The target is an OmpH family outer membrane protein: MTQKRRFFMNMRTIFLTLTLCLFSHSGIVFGAEVAKIGVVDFQRIIDKSNAGKRSSVEIKSQGKKMEQILKEKGAEIEELKKTLDQKALVMSEDVREAKEKDLRIKINDLKSLQRRYQDVLSELNVNLSKQIMKDVFEIVERIGKREGYLLIIDRRIGGVIYAPNAIDITDKVIQEYNALDAKRSKKEDASAGLKKKQ

The starting design is a 79-residue minibinder: SEAEGFDKAFQQALQMARAGGLDGYDEPHDFLKKSKHPEAKTVLAYLEKARDSDDEDERRIALLNAAAEALLVALEDDD

The predicted pose of the binder on its target:
């Protein structure tokens, strides 16, 4: 009687221990998850976001201002060329040479000016794009952490040949970026109003 | 001359934008406040936005805008 009971308890203890071990391993295997990957089209965010559209308008407006000035100064140069050509035979050689030198200086100044302005616009465009990229990266990181993404890849820079539309989060990023942009615009307007009252 | 003042304001704003600071801010600011040119207000607004910006990227953008506008004015008045 006593030896059978000790044997029964030992077998029951061994069985319970084995059962708990199997149960623990089953939970581990069941916990395997598929990696969550997202795709974002950064160029589409630049093109379709309010901040990107505003940056594009700003650069285009500057380009139009320069184009107008170049057109006006180019017309002045062409008129000076016509006048010089029409009057060359009645000018002294010294006067003609002085006017030709002056014309060359004006042409070179205009070319130098165009280059200086293009350099500033290029720098401005780079810095506006960097600010958009900085904001977008913060938004994408927030979405990735919040929604459990393993990786979020830029569709174009990441060399994505195919991705289903279901993993494309671009429209969500645009929506959140437009909301962030709207909050910043209200903050700037309030600050500007405060300075005017001072 | 006004054109010379705006060309100098352009160079100073561009230099500040590239250096990442406001060293030399006062000289273009004082010129622009005294200027009677209609566009001086636009350049001055960008320059003051740069002074008041807490963010380096926002400050650089404002300085580049000030530089671009100042250069345009210098070109118009170089006649």
């Amino acid at each position: 009687m006593t030896q059978k009971r000790r044997f029964f308890m030992n077998m029951r203890t061994i069985f319970l221990t084995l059962t708990l071990c199997l149960f623990s391993h089953s939970g581990i295997v069941f916990g395997a998850e598929v990696a969550k990957i997202g795709v974002v089209d950064f160029q589409r965010i630049i093109d379709k976001s309010n901040a990107g559209k505003r940056s594009s308008v700003e650069i285009k407006s500057q380009g139009k201002k320069m184009e107008q000035i170049l057109k006006e100064k180019g017309a002045e140069i062409e008129e000076l060329k016509k006048t010089l050509d029409q009057k060359a035979l009645v000018m002294s050689e010294d006067v003609r040479e002085a006017k030709e030198k002056d014309l060359r200086i004006k042409i070179n100044d205009l070319k130098s000016l165009q280059r200086r302005y293009q350099d500033v616009l290029s720098e401005l465009n780079v810095n506006l794009s960097k600010q958009i990229m900085k904001d977008v990266f913060e938004i994408v990181e927030r979405i990735g952490k919040r929604e459990g993404y393993l990786l979020i890849i830029d569709r174009r820079i990441g060399g994505v040949i195919y991705a289903p539309n279901a993993i494309d989060i671009t429209d969500k990023v645009i929506q959140e970026y437009n909301a962030l942009d709207a909050k910043r615009s209200k903050k700037e307007d309030a600050s500007a109003g405060l300075k005017k009252k001072q | 001359s006004e054109a010379e003042g705006f060309d100098k304001a352009f160079q100073q704003a561009l230099q500040m934008a590239r250096a990442g600071g406001l060293d030399g801010y006062d000289e273009p600011h004082d010129f622009l406040k005294k200027s009677k040119h209609p566009e001086a207000k636009t350049v001055l607004a960008y320059l003051e936005k740069a002074r008041d910006s807490d963010d380096e990227d926002e400050r650089r953008i404002a300085l580049l805008n000030a530089a671009a506008e100042a250069l345009l004015v210098a070109l118009e008045d170089d006649d």

The site lies along the target's helices, where M66, I69, L113, Y117, V120, L124 and L128 form a largely nonpolar surface amid charged residues. The binder lays its fourth helix along this surface, with further contacts from its first and third helices and its loops. All structures and binding effects described here are computed, not measured. Each step makes one mutation in the template, the best design so far.

## Step 1: I61L

Binder I61, in the fourth helix, rests against target N127, L128 and Q131. I61L leaves a weaker predicted binder. Leucine loses the Q131 contact, suggesting that the position of the side chain's branch matters here.

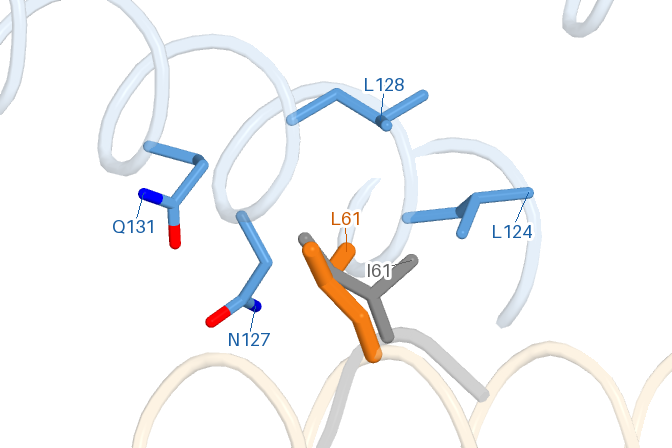
I61L beside target L124, N127, L128 and Q131, with the old side chain gray, the new one orange and target residues blue. These views use one predicted model apiece and draw its polar contacts as dashes; the text follows the consensus of the predictions, so the two can differ.

## Step 2: R18Y

Binder R18, in the first helix, lies against target E123 and forms a salt bridge with it. The R18Y variant is predicted to bind far worse. No reliable bound arrangement emerges, plausibly because a rigid, neutral ring cannot replace a flexible, positive partner for glutamate.

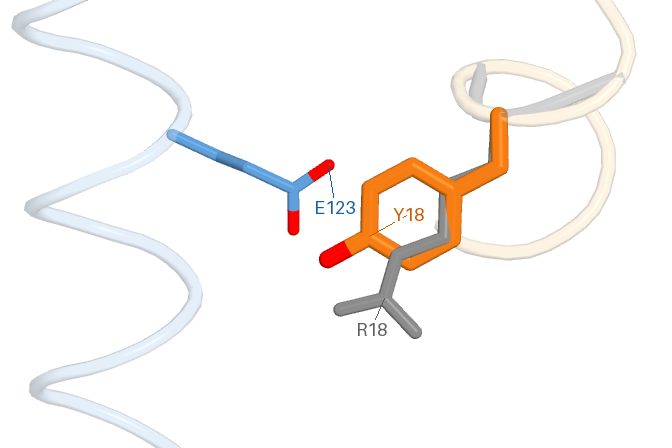
R18Y near target E123, with the variant laid onto the template's pose.

## Step 3: E76L

Binder E76, late in the fourth helix, touches target I69. With E76L in place, modelled binding is about the same, so the template stays. Leucine also touches I69, and its greater hydrophobicity apparently adds little.

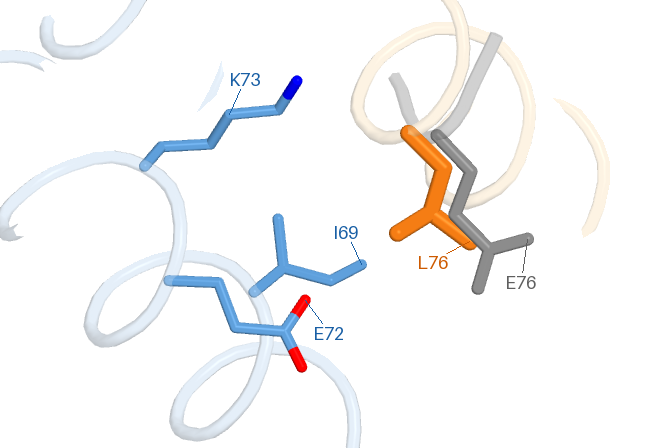
E76L beside target I69, E72 and K73.

## Step 4: D79R

Binder D79, in the terminal loop, forms a salt bridge with target K73 but sits near the negative target E76. D79R gives an equally good binder by prediction and is not kept. Arginine finds no lasting contact, so losing an attraction may offset losing a repulsion.

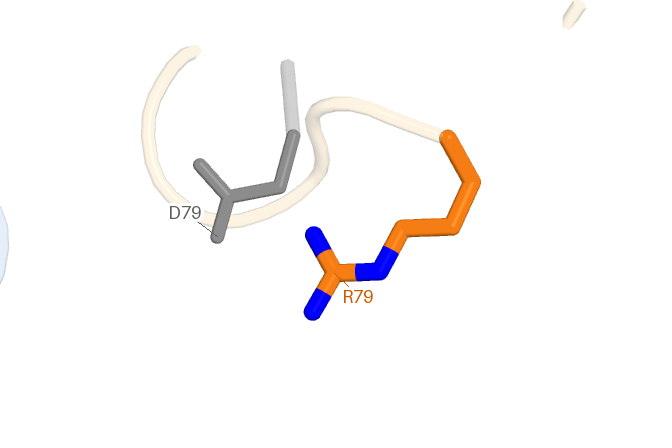
D79R, with the old binder laid onto the new pose and no target residue close enough to draw.

## Step 5: E58I

Binder E58, early in the fourth helix, only grazes target Q131. For the E58I variant, computed binding is far worse. The binder can no longer be placed with confidence, a result that so slight an original contact does not explain.

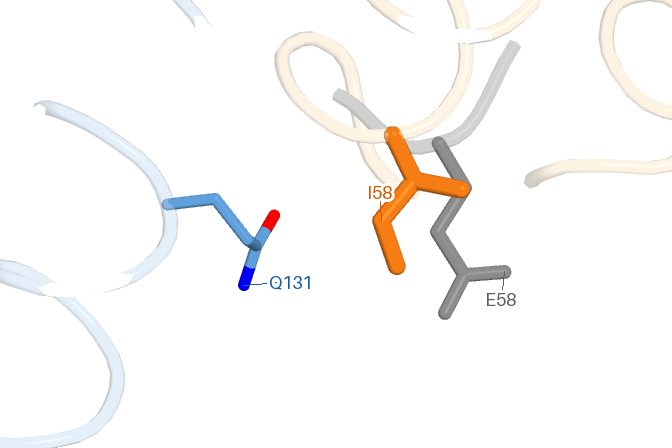
E58I beside target Q131.

## Step 6: D79N

This mutation removes the side-chain charge of binder D79, next to target K73 and E76. With D79N in place, expected binding roughly matches that of the template, which is retained. Asparagine merely brushes K73, again suggesting that this terminal charge brings little net benefit.

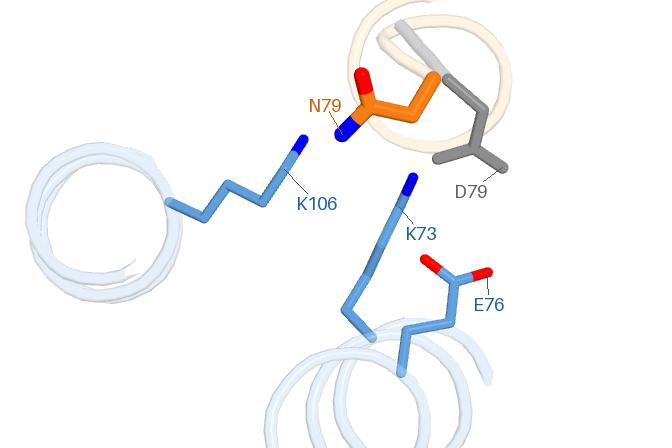
D79N with target K73, E76 and K106.

## Step 7: L72M

Binder L72, in the fourth helix, nestles among target K65, M66, I69 and Y117. L72M weakens predicted binding. Methionine touches the same residues, so the contacts do not explain the loss, though a more flexible chain may cost more to hold still.

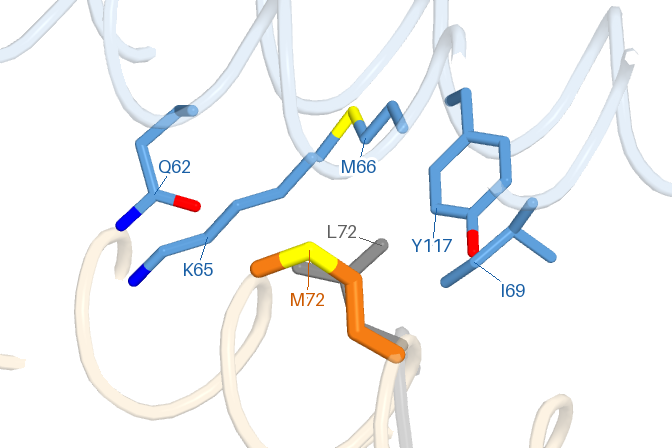
L72M among target Q62, K65, M66, I69 and Y117.

## Step 8: I61F

An aromatic ring replaces binder I61 where it meets target N127, L128 and Q131. The I61F variant binds far worse in the model. It has no dependable pose, probably because the ring is too bulky for the space isoleucine fills.

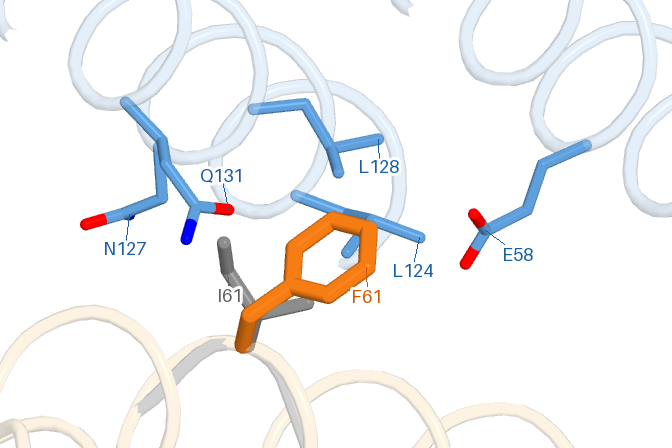
I61F laid onto the template's pose, with target E58, L124, N127, L128 and Q131.

## Step 9: R18K

Binder R18, the partner of target E123, becomes another positive residue. With R18K in place, predicted binding is weaker than the template's. Lysine holds no steady contact, binder E76 leaves target I69, and binder D78 approaches the like-charged target D109. Together with R18Y, this suggests that arginine's reach and guanidinium group matter beyond charge alone.

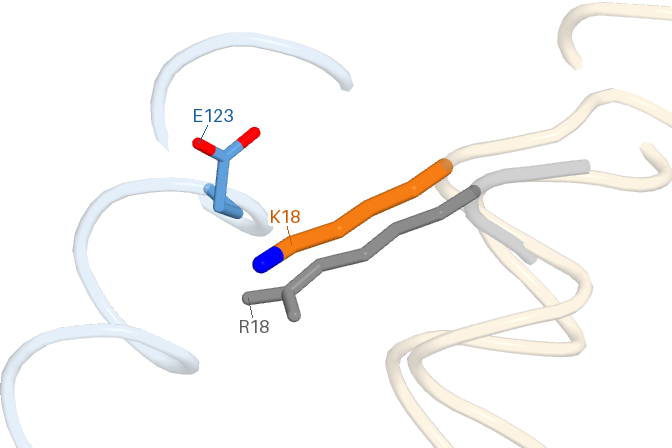
R18K near target E123.

## Step 10: L64N

Binder L64, midway along the fourth helix, presses against target E123, L124 and N127. L64N makes a far weaker predicted binder. No convincing complex results, likely because a shorter, polar amide covers L124 poorly and is costly to take out of water.

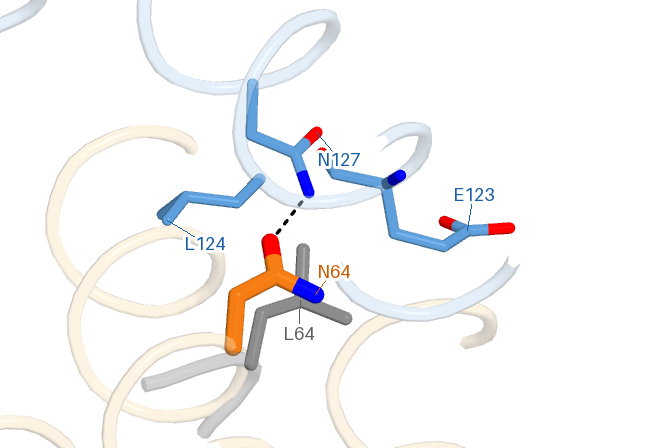
L64N beside target E123, L124 and N127.

## Step 11: N65D

Binder N65, next along that helix, hydrogen-bonds to target E58 and touches target L124. The N65D variant is expected to bind far worse. Its placement is uncertain, but aspartate has nearly the shape of asparagine, so the likely cause is trading a hydrogen-bond donor for a charge that repels target E58.

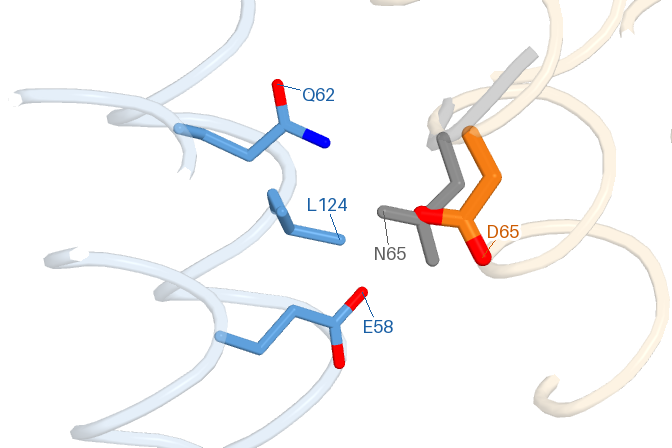
N65D beside target E58, Q62 and L124.

## Step 12: L75A

Binder L75, near the end of the fourth helix, contacts target I69 and L113 and makes a backbone hydrogen bond with target K73. With L75A in place, predicted binding is far stronger, and this variant becomes the template. Alanine keeps those contacts, while binder E58 comes near the like-charged target E188. Neither observation explains the gain, but a smaller side chain may let the helix settle with less crowding.

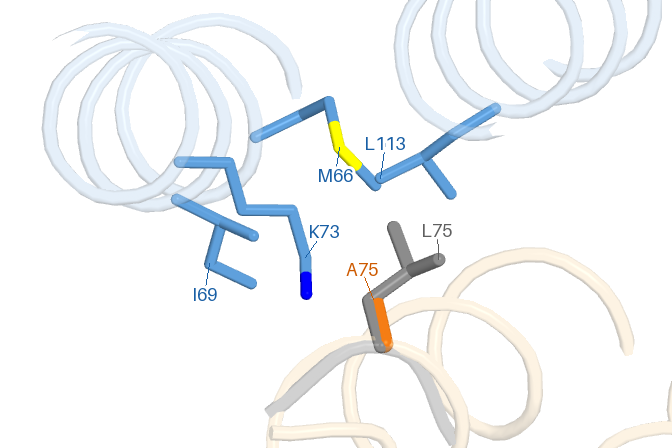
L75A among target M66, I69, K73 and L113.

## Step 13: I61M

In the template carrying L75A, binder I61 still meets target N127, L128 and Q131. I61M leaves the binder weaker by prediction. Methionine keeps these partners, and binder D57 gains backbone hydrogen bonds to N127 and Q131. However, binder L64 parts from target N127, and binder N65 loses its hydrogen bond to target E58. As with leucine and phenylalanine, the shape seems to suit this spot less well than isoleucine's.

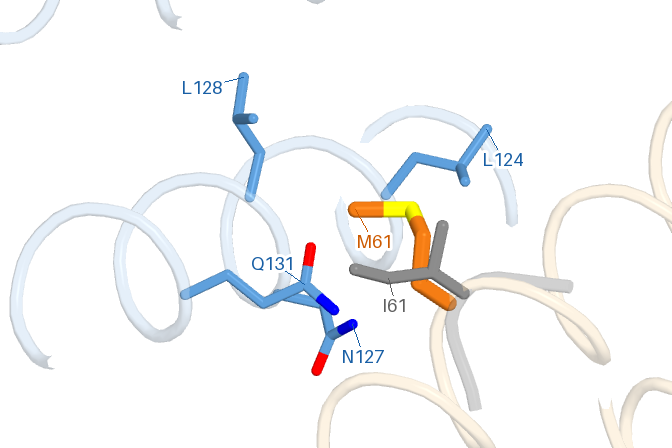
I61M beside target L124, N127, L128 and Q131.

## Step 14: L14V

Binder L14, in the first helix, leans on target V120. For the L14V variant, modelled binding is worse. Valine only skims target V120 and E123, and is probably too short to pack firmly across the gap.

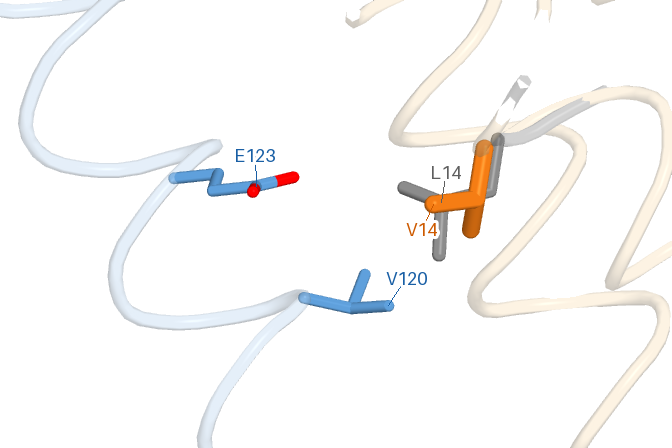
L14V near target V120 and E123.

## Step 15: L71V

Binder L71, in the fourth helix, spans target L113, R116 and Y117. With L71V in place, computed binding is weaker than the template's. Valine reaches only Y117. Unlike at binder position 75, shortening this leucine sacrifices contacts, which likely accounts for the loss.

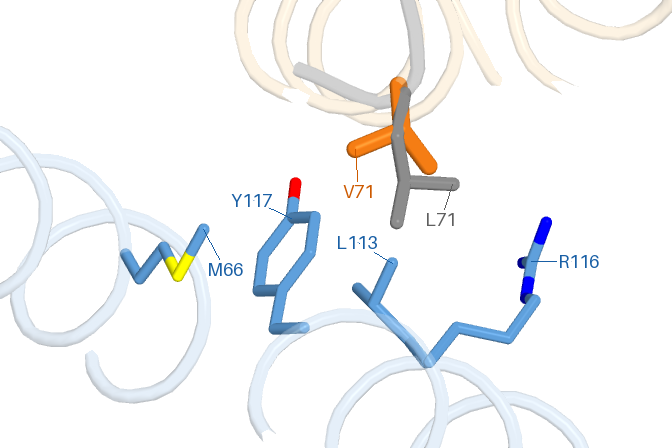
L71V among target M66, L113, R116 and Y117.

## Step 16: A75I

Binder A75 touches target I69 and L113 and has a backbone hydrogen bond with target K73. A75I yields a weaker predicted binder. Isoleucine retains these contacts and adds target M66, but binder L71 loses target L113. This fits the crowding interpretation: bulk here may gain a contact at a neighbor's expense.

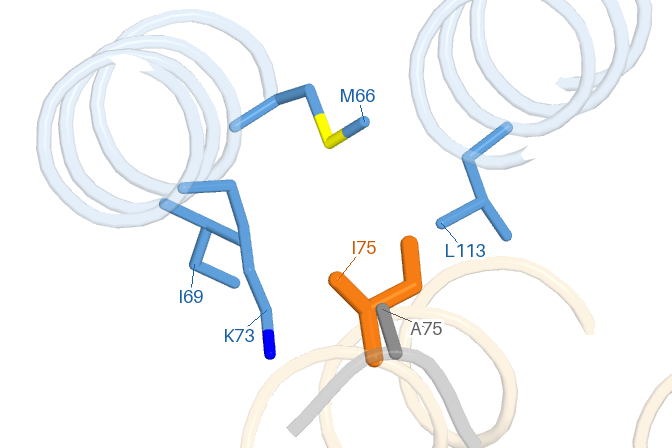
A75I among target M66, I69, K73 and L113.

## Step 17: N65R

Binder N65, hydrogen-bonded to target E58 and resting on target L124, now becomes positive. The N65R variant is predicted to bind better and becomes the template. Arginine forms a salt bridge with target E58 and still touches L124. Elsewhere, binder E58 is no longer close to target E188, and binder E69 loses its salt bridge to target K65. The order of arginine over asparagine over aspartate points to charge complementarity as the likely reason.

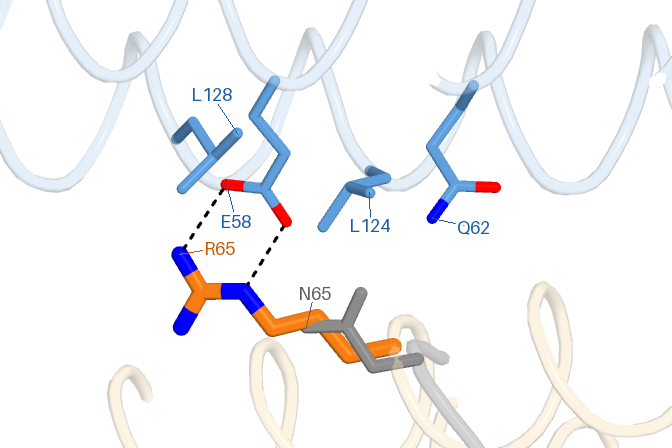
N65R beside target E58, Q62, L124 and L128.

## Step 18: D57N

Binder D57, at the start of the fourth helix, forms a salt bridge with target K134. With D57N in place, predicted binding is about the same, and the template is unchanged. Asparagine makes only glancing contact with target Q131 and K134. The bridge seems to add little, perhaps because water competes for both charges.

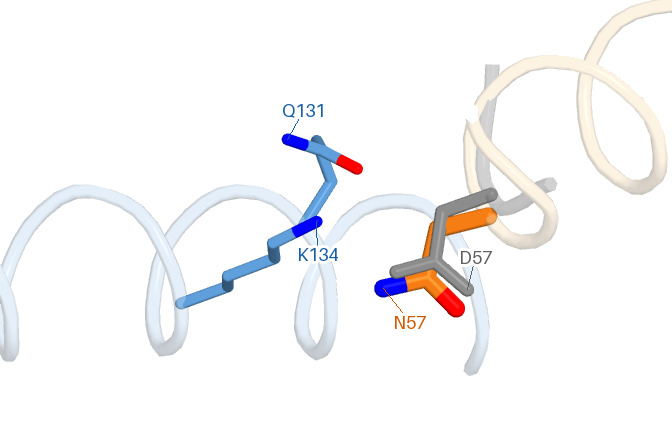
D57N near target Q131 and K134.

## The design and its target

The best design carries L75A and N65R, has a confidently modelled interface, and is predicted to bind far better than the start: SEAEGFDKAFQQALQMARAGGLDGYDEPHDFLKKSKHPEAKTVLAYLEKARDSDDEDERRIALLRAAAEALLVAAEDDD

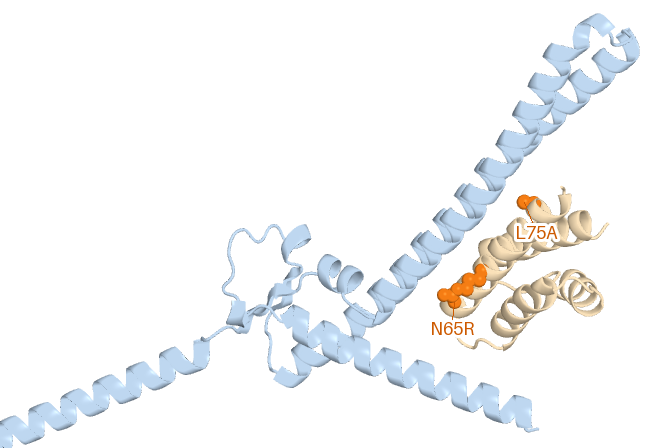
The final complex, with the target pale blue, the binder pale orange and the side chains changed by L75A and N65R as orange spheres.

The predictions favor a fourth helix with closely fitted nonpolar side chains: isoleucine at binder position 61 against target L128, and leucines at 64, 71 and 72 against target L124, L113, Y117 and M66. Binder position 75 does best with a small alanine, while the first helix benefits from leucine's length at 14 to reach target V120. Arginine is favored at binder positions 18 and 65, facing target E123 and E58 respectively. Binder positions 57, 76 and 79 tolerate the substitutions tried.

The predictions disfavor a negative charge at binder position 65, a polar amide at 64, bulk at 75, shortening to valine at 14 or 71, and reshaping 61 or 72, especially with a ring at 61. They also argue against lysine or tyrosine at 18, and against exchanging binder E58 for isoleucine, however lightly that glutamate touches the target.